The surface covered by this minibinder was a stretch of helices and adjoining loops, where hydrophobic side chains lay among charged ones and exposed backbone. It belonged to a thioredoxin-like protein from Plasmodiidae. All the structures and binding effects described here came from a prediction model, and none was measured in a laboratory.

The target had this sequence: MKRTDDKIYVDINNEEEYKNLFDDKNDILYIIDIYTRWCGPCIFTFEMINKIYKNNLIFSENVKLFSICAQTVSSLKNYDNNCKPFYIILKNGEIIQQIQGCNIPLIFSFIDEHLMNKKIN

The starting binder had this one: SNIFERAFELLDILDRLERRVRALYREGRVSNTDFITVMIMYDVMQEVRRKIESLERRPMDERGLQWMEQYVVLIRSVEERFRRVIAKA

Modelled complex:
């Protein structure tokens, strides 16, 4: 699976980088994809998000994608035993939603709502 | 029942939904945004189909079963998005 050719996401590699995401108060919607290395299915939900929103200017200015391996962040190690993708929806330092599994409609509903509000404002 | 049979049945349903969305799009009843979104999802599902076929050729273990459970969830999630697009048409 090619995840790097059209990359619009940021890899988070340690606990400090993860914790720093919560300090940002920039009104940008953060989608945090938490995966495990042995979970083959985990890549496809993220691939869809990346492909759908690649080169979308409104998306790139208003939404940021982050990819975190659960094994490399100590506060996330409890997700290491799950063969499910896990998503944290974060804005202005506050968790809006935690999504377990491949729930495409729910993930996209938060993105769509955020982008709609930005177009109005 | 066999989890592979379940997954392939869902993918067959998705194939039919894809054809229906294309027909509605040609009639001007599906927006460009909705069409592009679900067609990208459909293309990723063809990669998932190939992965499932590969898993089927191997002995099933606990990890393989866990993967298949998530593939079924993923296929159903894409199918739901297709159904929402069709319902709006």
């Amino acid at each position: 699976m090619k995840r790097t050719d059209d990359k619009i996401y940021v890899d988070i590699n340690n606990e400090e980088e993860y914790k720093n995401l919560f300090d940002d108060k920039n009104d940008i919607l953060y989608i945090i994809d938490i995966y495990t290395r042995w979970c083959g299915p985990c890549i496809f939900t993220f691939e869809m998000i990346n492909k759908i929103y690649k080169n979308n200017l409104i998306f790139s200015e208003n939404v940021k994608l982050f990819s975190i391996c659960a094994q490399t962040v100590s506060s996330l190690k409890n997700y290491d035993n799950n063969c499910k993708p896990f998503y944290i929806i974060l804005k202005n330092g506050e968790i809006i939603q935690q999504i377990q599994g491949c729930n495409i409609p729910l993930i996209f509903s938060f993105i769509d709502e955020h982008l709609m509000n930005k177009k109005i404002n | 029942s066999n989890i592979f049979e379940r997954a392939f049945e869902l993918l067959d349903i998705l194939d039919r939904l894809e054809r229906r969305v294309r027909a509605l799009y040609r009639e001007g009843r599906v927006s460009n945004t909705d069409f592009i979104t679900v067609m990208i999802m459909y293309d990723v599902m063809q990669e998932v189909r190939r992965k499932i076929e590969s898993l089927e050729r191997r002995p099933m273990d606990e990890r393989g079963l866990q993967w298949m459970e998530q593939y079924v969830v993923l296929i159903r999630s894409v199918e739901e998005r297709f159904r929402r697009v069709i319902a709006k048409a």

The binder met the target with its second and third helices. The second lay against target residues F44, M48, K51 and I52, while the third ran from the target loops carrying W38, P41 and C83, past C102, to I104 and P105. Each design was made from the current lead, meaning the best design so far, and compared with it. The starting binder held that role at the outset.

We began with W67N, in the binder's third helix. The tryptophan had rested against target C39, G40, P41 and C83 and formed a hydrogen bond to the backbone of W38. This design was predicted to bind better, and it became the current lead. Asparagine kept the bond to W38, stayed against P41 and C83, and added a hydrogen bond to the backbone of G40. A compact amide probably suited this exposed loop backbone better than a bulky ring did.

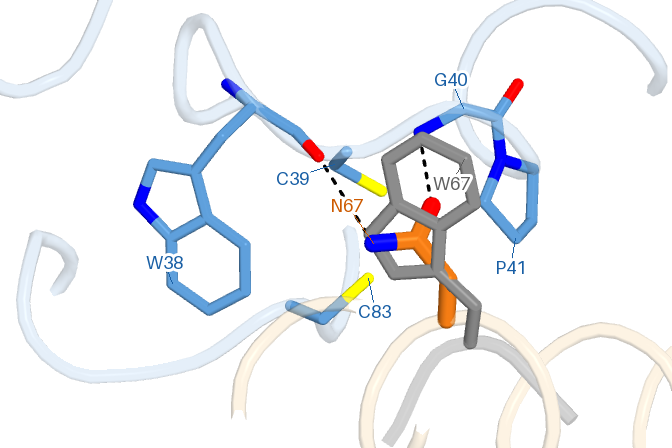
W67N is shown with the old side chain in gray, the new one in orange, and target W38, C39, G40, P41 and C83 in blue. Each close-up shows one of several predicted models, with close polar atoms joined by dashes; the discussion ignores those that don't recur across predictions.

One helical turn along came Q70E, at a glutamine that touched target P41, C83 and K84. Predicted binding improved, making W67N+Q70E the current lead. The glutamate formed a salt bridge with target K84, hydrogen-bonded to the backbone of C102 and reached P85. A carboxylate can both pair with a lysine and accept a backbone hydrogen bond, and either may have helped.

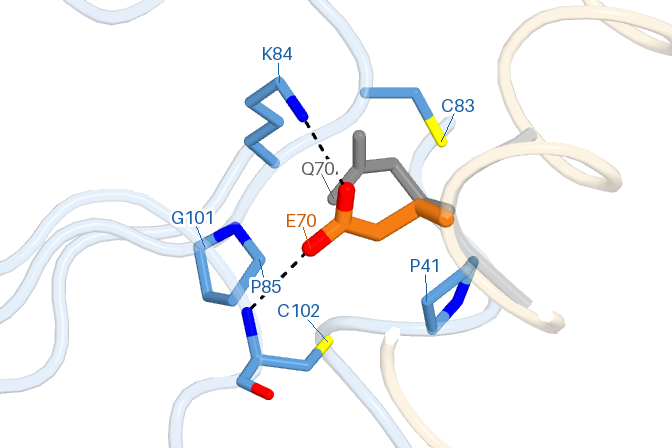
Q70E is shown among target P41, C83, K84, P85 and C102.

N67Q lengthened the binder asparagine that bonded to the backbone of target W38 and G40. Predicted binding was essentially unchanged, so asparagine stayed. Glutamine kept the bond to G40 but merely leaned on W38. Both amides thus made the G40 bond that tryptophan had lacked, which suggested that this was the useful feature.

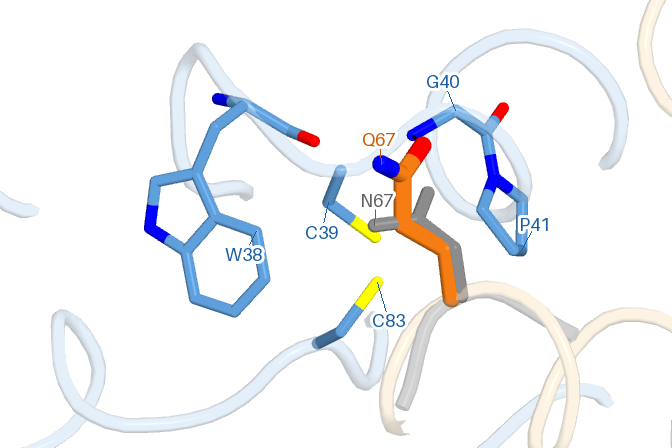
N67Q appears beside target W38, G40, P41 and C83.

In the binder's second helix, V44L replaced a valine lying against target F44, E47 and M48. The design was predicted to bind about as well as the current lead and was set aside. Leucine also reached target K51, but the salt bridge from binder E47 to that lysine disappeared, so gain and loss may have cancelled.

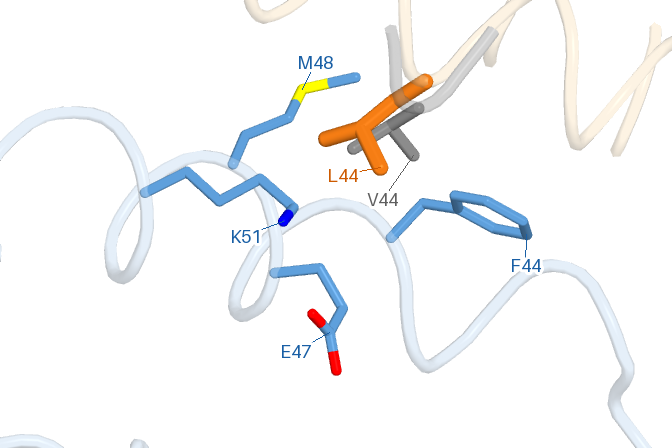
V44L is drawn with target F44, E47, M48 and K51.

E80L changed a glutamate, late in the binder's third helix, that rested on target P105. It made no real difference to predicted binding. The leucine found no lasting partner on the target, so its hydrophobic surface presumably went unused.

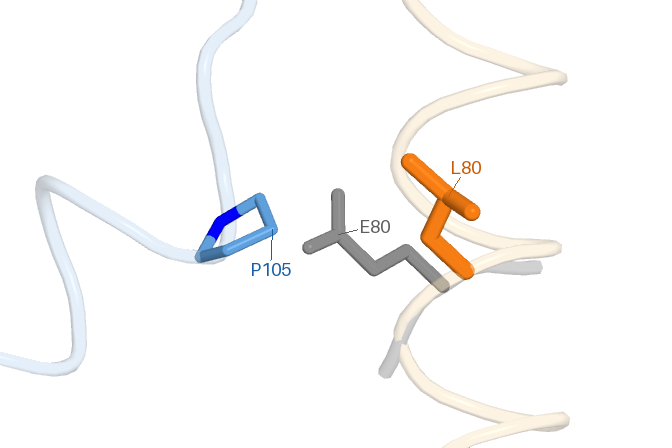
E80L is shown near target P105.

E80G removed the same side chain from beside target P105 altogether. Predicted binding again held level. Glycine made no consistent contact, which implied that the glutamate's touch on the proline had been worth little.

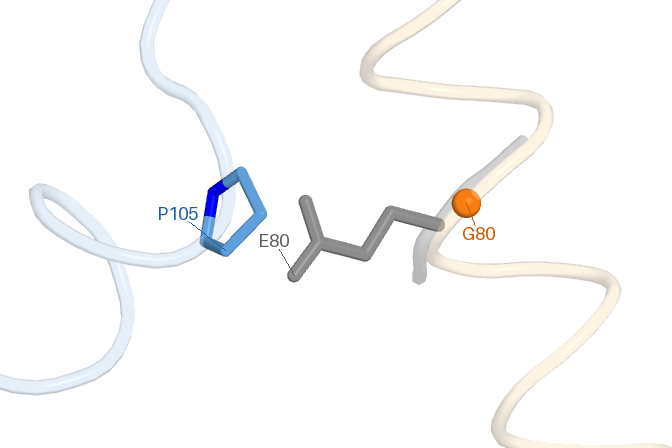
E80G is shown with target P105.

Back in the second helix, V48W put a tryptophan where the binder's valine had met target F44. This design was predicted to bind far worse, and valine was retained. The tryptophan still touched F44, although binder E47 no longer did. The contacts alone did not explain so large a drop, but the ring may have been too bulky for the helix to sit comfortably.

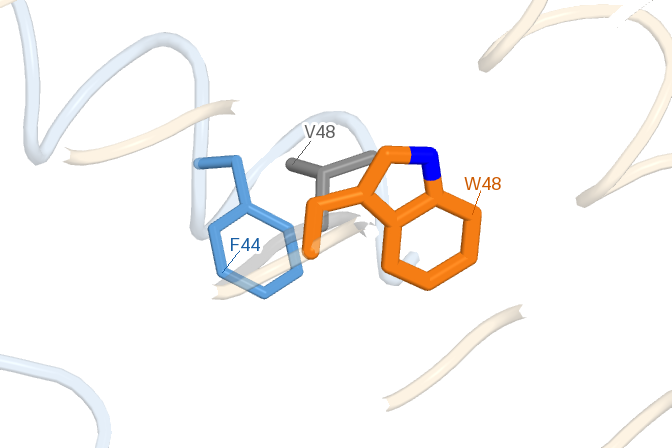
V48W appears next to target F44.

L74F enlarged a leucine in the middle of the binder's third helix that touched target C102. Predicted binding stayed about the same, and the mutation was not kept. Phenylalanine spread across target F44, T45, M48, C102 and I104. There seemed to be room for a ring in this largely hydrophobic patch, yet touching more of it brought no evident benefit.

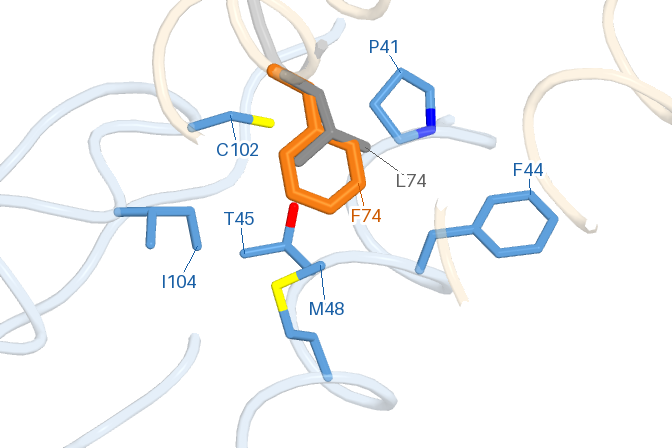
L74F is drawn among target F44, T45, M48, C102 and I104.

E80K reversed the charge of the binder glutamate beside target P105. The design was predicted to bind neither better nor worse. Like leucine and glycine, lysine did not settle against the target, so the interface appeared indifferent to this side chain.

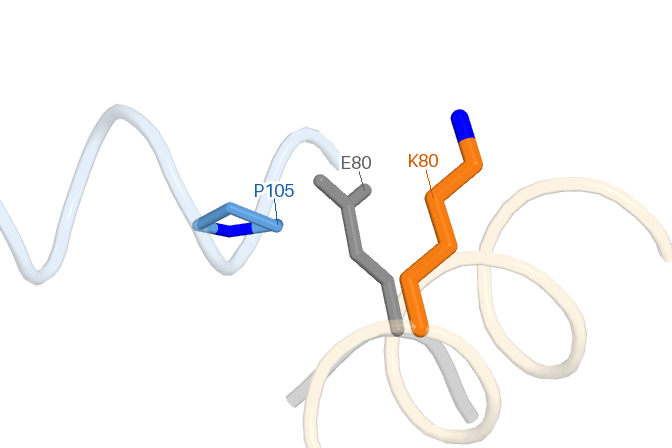
E80K appears alongside target P105.

V48R placed a long, charged residue where the binder's valine lay on target F44. Predicted binding was reduced. Arginine kept that contact and formed a salt bridge with target E47, but binder E47 and K51 both came away from target F44, and binder T37 left target I52. As with tryptophan, a large side chain may have disturbed the surrounding fit, at a cost the new charge pair did not repay.

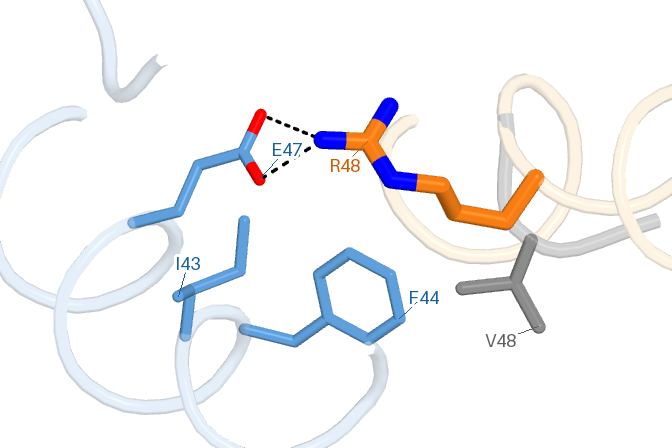
V48R is shown with target I43, F44 and E47.

E70R reversed the charge of the binder glutamate that paired with target K84 and bonded to the backbone of C102. Predicted binding was about the same, and glutamate stayed. Arginine gave up those interactions and instead hydrogen-bonded to the backbone of target C39 and G40, while touching C42 and C83. That alternative foothold probably made up for the loss.

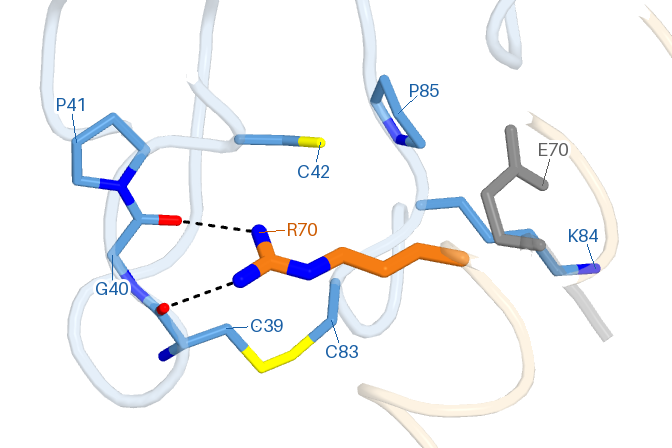
E70R is drawn with target C39, G40, C42, C83 and K84.

Next door, Y71I replaced a binder tyrosine that lay across target G40, P41 and F44. The design was predicted to bind worse and was dropped. Isoleucine reached only P41, and binder E47 and K51 also lost touch with target F44. The shorter, branched side chain apparently could not span the target's loop and helix as the ring had.

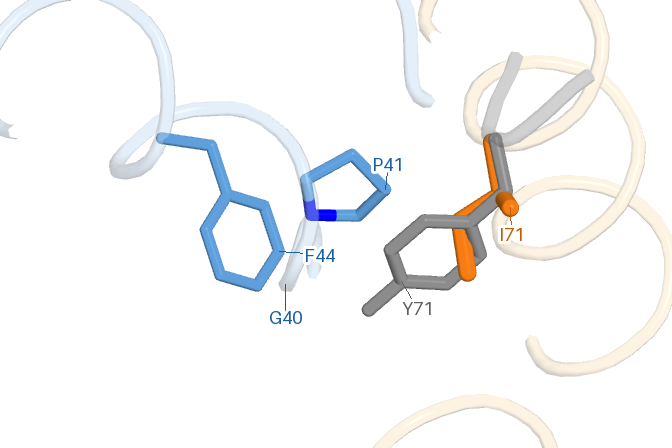
Y71I appears beside target G40, P41 and F44.

V48I added a single carbon to the binder valine facing target F44. This left predicted binding unchanged, and the current lead stood. Isoleucine touched the same ring, with no shift in the contacts around it. Set beside tryptophan and arginine, it suggested that this position needed a compact hydrophobic residue.

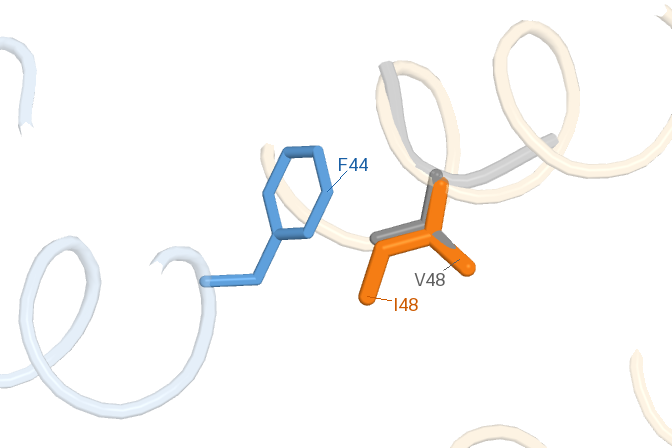
V48I is shown against target F44.

Toward the end of the binder's third helix, R81I replaced an arginine that, in the current lead, only grazed target F108 and D112. The design was predicted to bind better, so W67N+Q70E+R81I became the current lead. Isoleucine settled on target P105 and binder L74 gained contact with target F44, although some second-helix contacts were lost, including the salt bridge to target K51. A hydrophobic side chain on the proline ring was probably worth more than a flexible, loosely engaged charge.

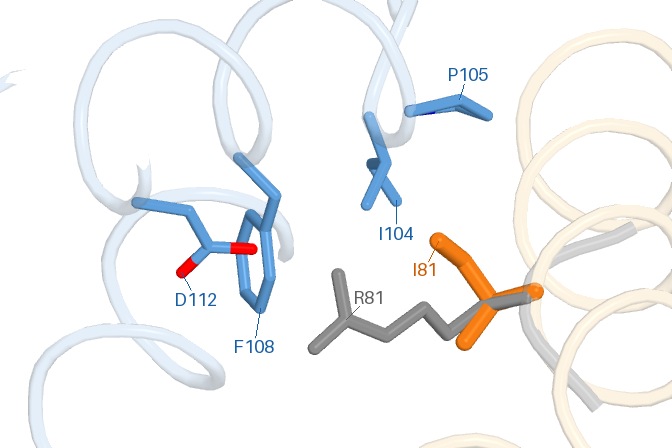
R81I is drawn with target I104, P105, F108 and D112.

E70K put a lysine in place of the binder glutamate that held target K84 and the backbone of C102. Predicted binding was sharply reduced, and glutamate was retained. Lysine still touched target P41, C83 and K84 but made neither polar interaction, and binder N67 slipped away from P41 and C83. Positive charge alone could not be the reason, since arginine had been tolerated in the previous lead. More likely, lysine stayed beside the like-charged K84 without finding the backbone bonds that arginine had made.

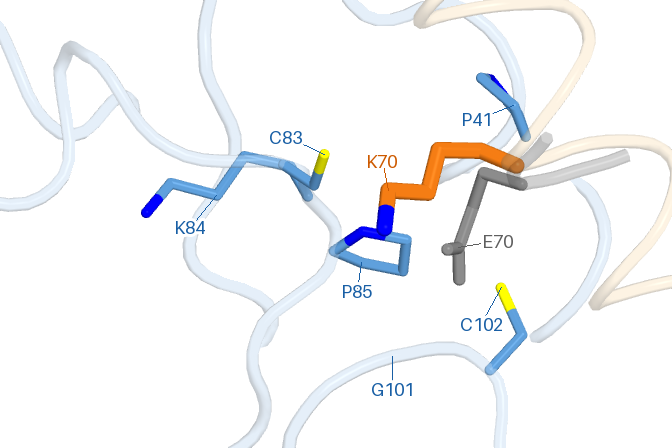
E70K appears among target P41, C83, K84, P85 and C102.

T37R lengthened a threonine in the binder's second helix that only brushed target I52. No clear change in predicted binding followed, so threonine stayed. Arginine lay against target I52 and F108, hydrogen-bonded to Y53 and formed a salt bridge with D112. At this edge of the interface, such interactions may only have offset the cost of immobilizing a flexible side chain and stripping away its water.

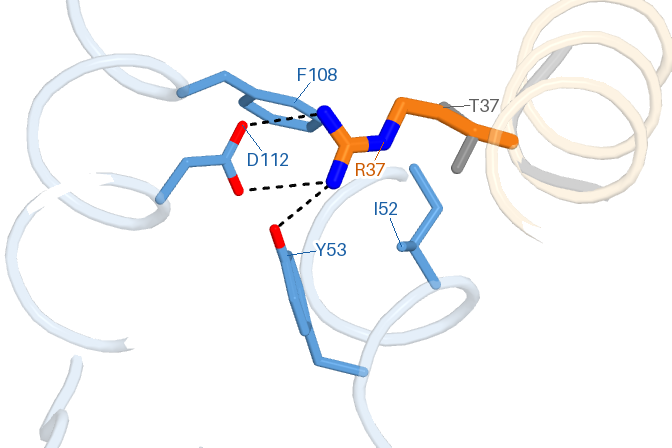
T37R is shown with target I52, Y53, F108 and D112.

V44F introduced a ring at the binder valine that now touched target F44 and M48. The design was predicted to bind much like the current lead and was not adopted. The new side chain extended to target E47 and K51, while binder M41 lost contact with target I52, possibly an even trade.

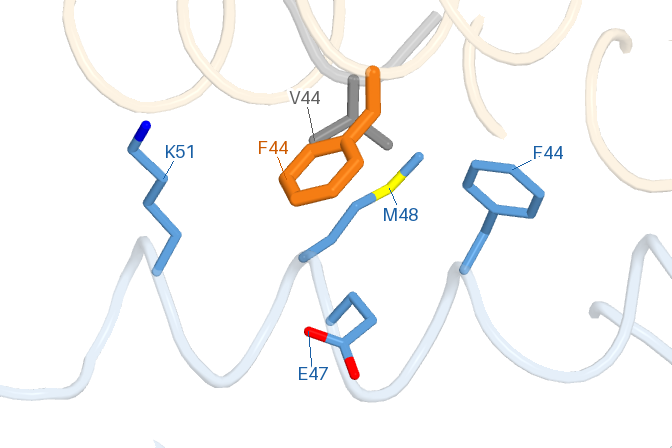
V44F appears with target F44, E47, M48 and K51.

V44I made a smaller change to that same valine over target F44 and M48. Predicted binding was again unaltered. Isoleucine reached target E47 and K51, just as leucine and phenylalanine had, so the position seemed to accept extra hydrophobic bulk without rewarding it.

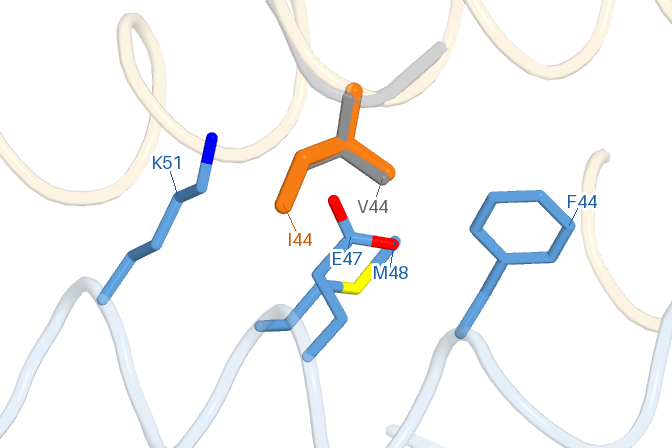
V44I is drawn beside target F44, E47, M48 and K51.

R84Y changed an arginine near the end of the binder's third helix that had only a glancing contact with target P105. Predicted binding remained where it was. Tyrosine formed no persistent contact, probably because the position lay just beyond the working interface.

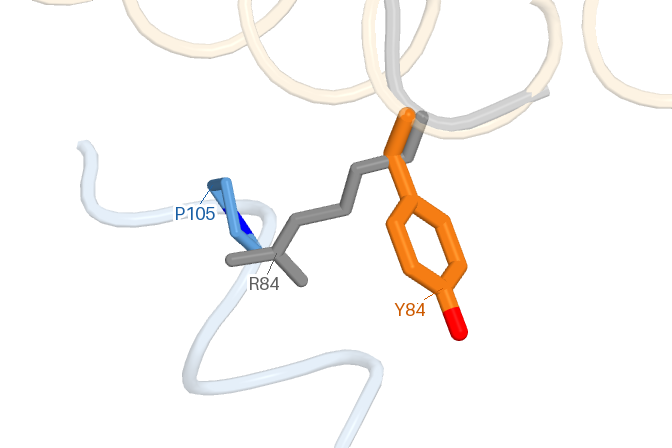
R84Y is shown near target P105.

The best design overall was therefore W67N+Q70E+R81I. It was predicted to bind far better than the starting binder, and its interface was modelled with confidence.

Its sequence was: SNIFERAFELLDILDRLERRVRALYREGRVSNTDFITVMIMYDVMQEVRRKIESLERRPMDERGLQNMEEYVVLIRSVEEIFRRVIAKA

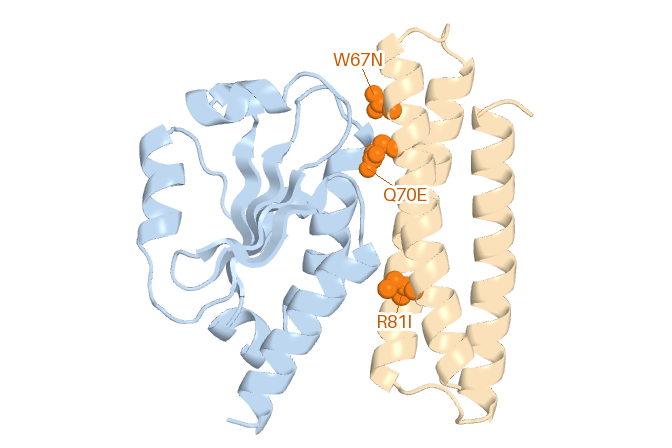
The whole final complex is shown with the target in pale blue, the binder in pale orange, and the side chains from W67N+Q70E+R81I as orange spheres.

So what did this target want from a binder? Along its loops, the predictions favored polar side chains able to bond to exposed backbone. That meant an amide at binder position 67, facing target G40, and a glutamate at 70, engaging target K84 and the backbone of C102. Arginine at 70 did comparably well by a different route. Binder S77 also bonded to the target backbone, at C102 and I104, though it was never varied.

On the target's helices, the predictions favored hydrophobic side chains of suitable size: valine or isoleucine at binder position 48 against target F44, the tyrosine ring at 71 across target P41 and F44, and isoleucine at 81 on target P105. Binder positions 44 and 74 accepted larger hydrophobic residues without gain, and the mutations tried at 37, 80 and 84 made little difference, even where they added contacts. The choices to avoid, as far as the predictions went, were tryptophan at 67, a bulky or long charged residue at 48, lysine at 70, and trading the ring at 71 for a shorter branched side chain.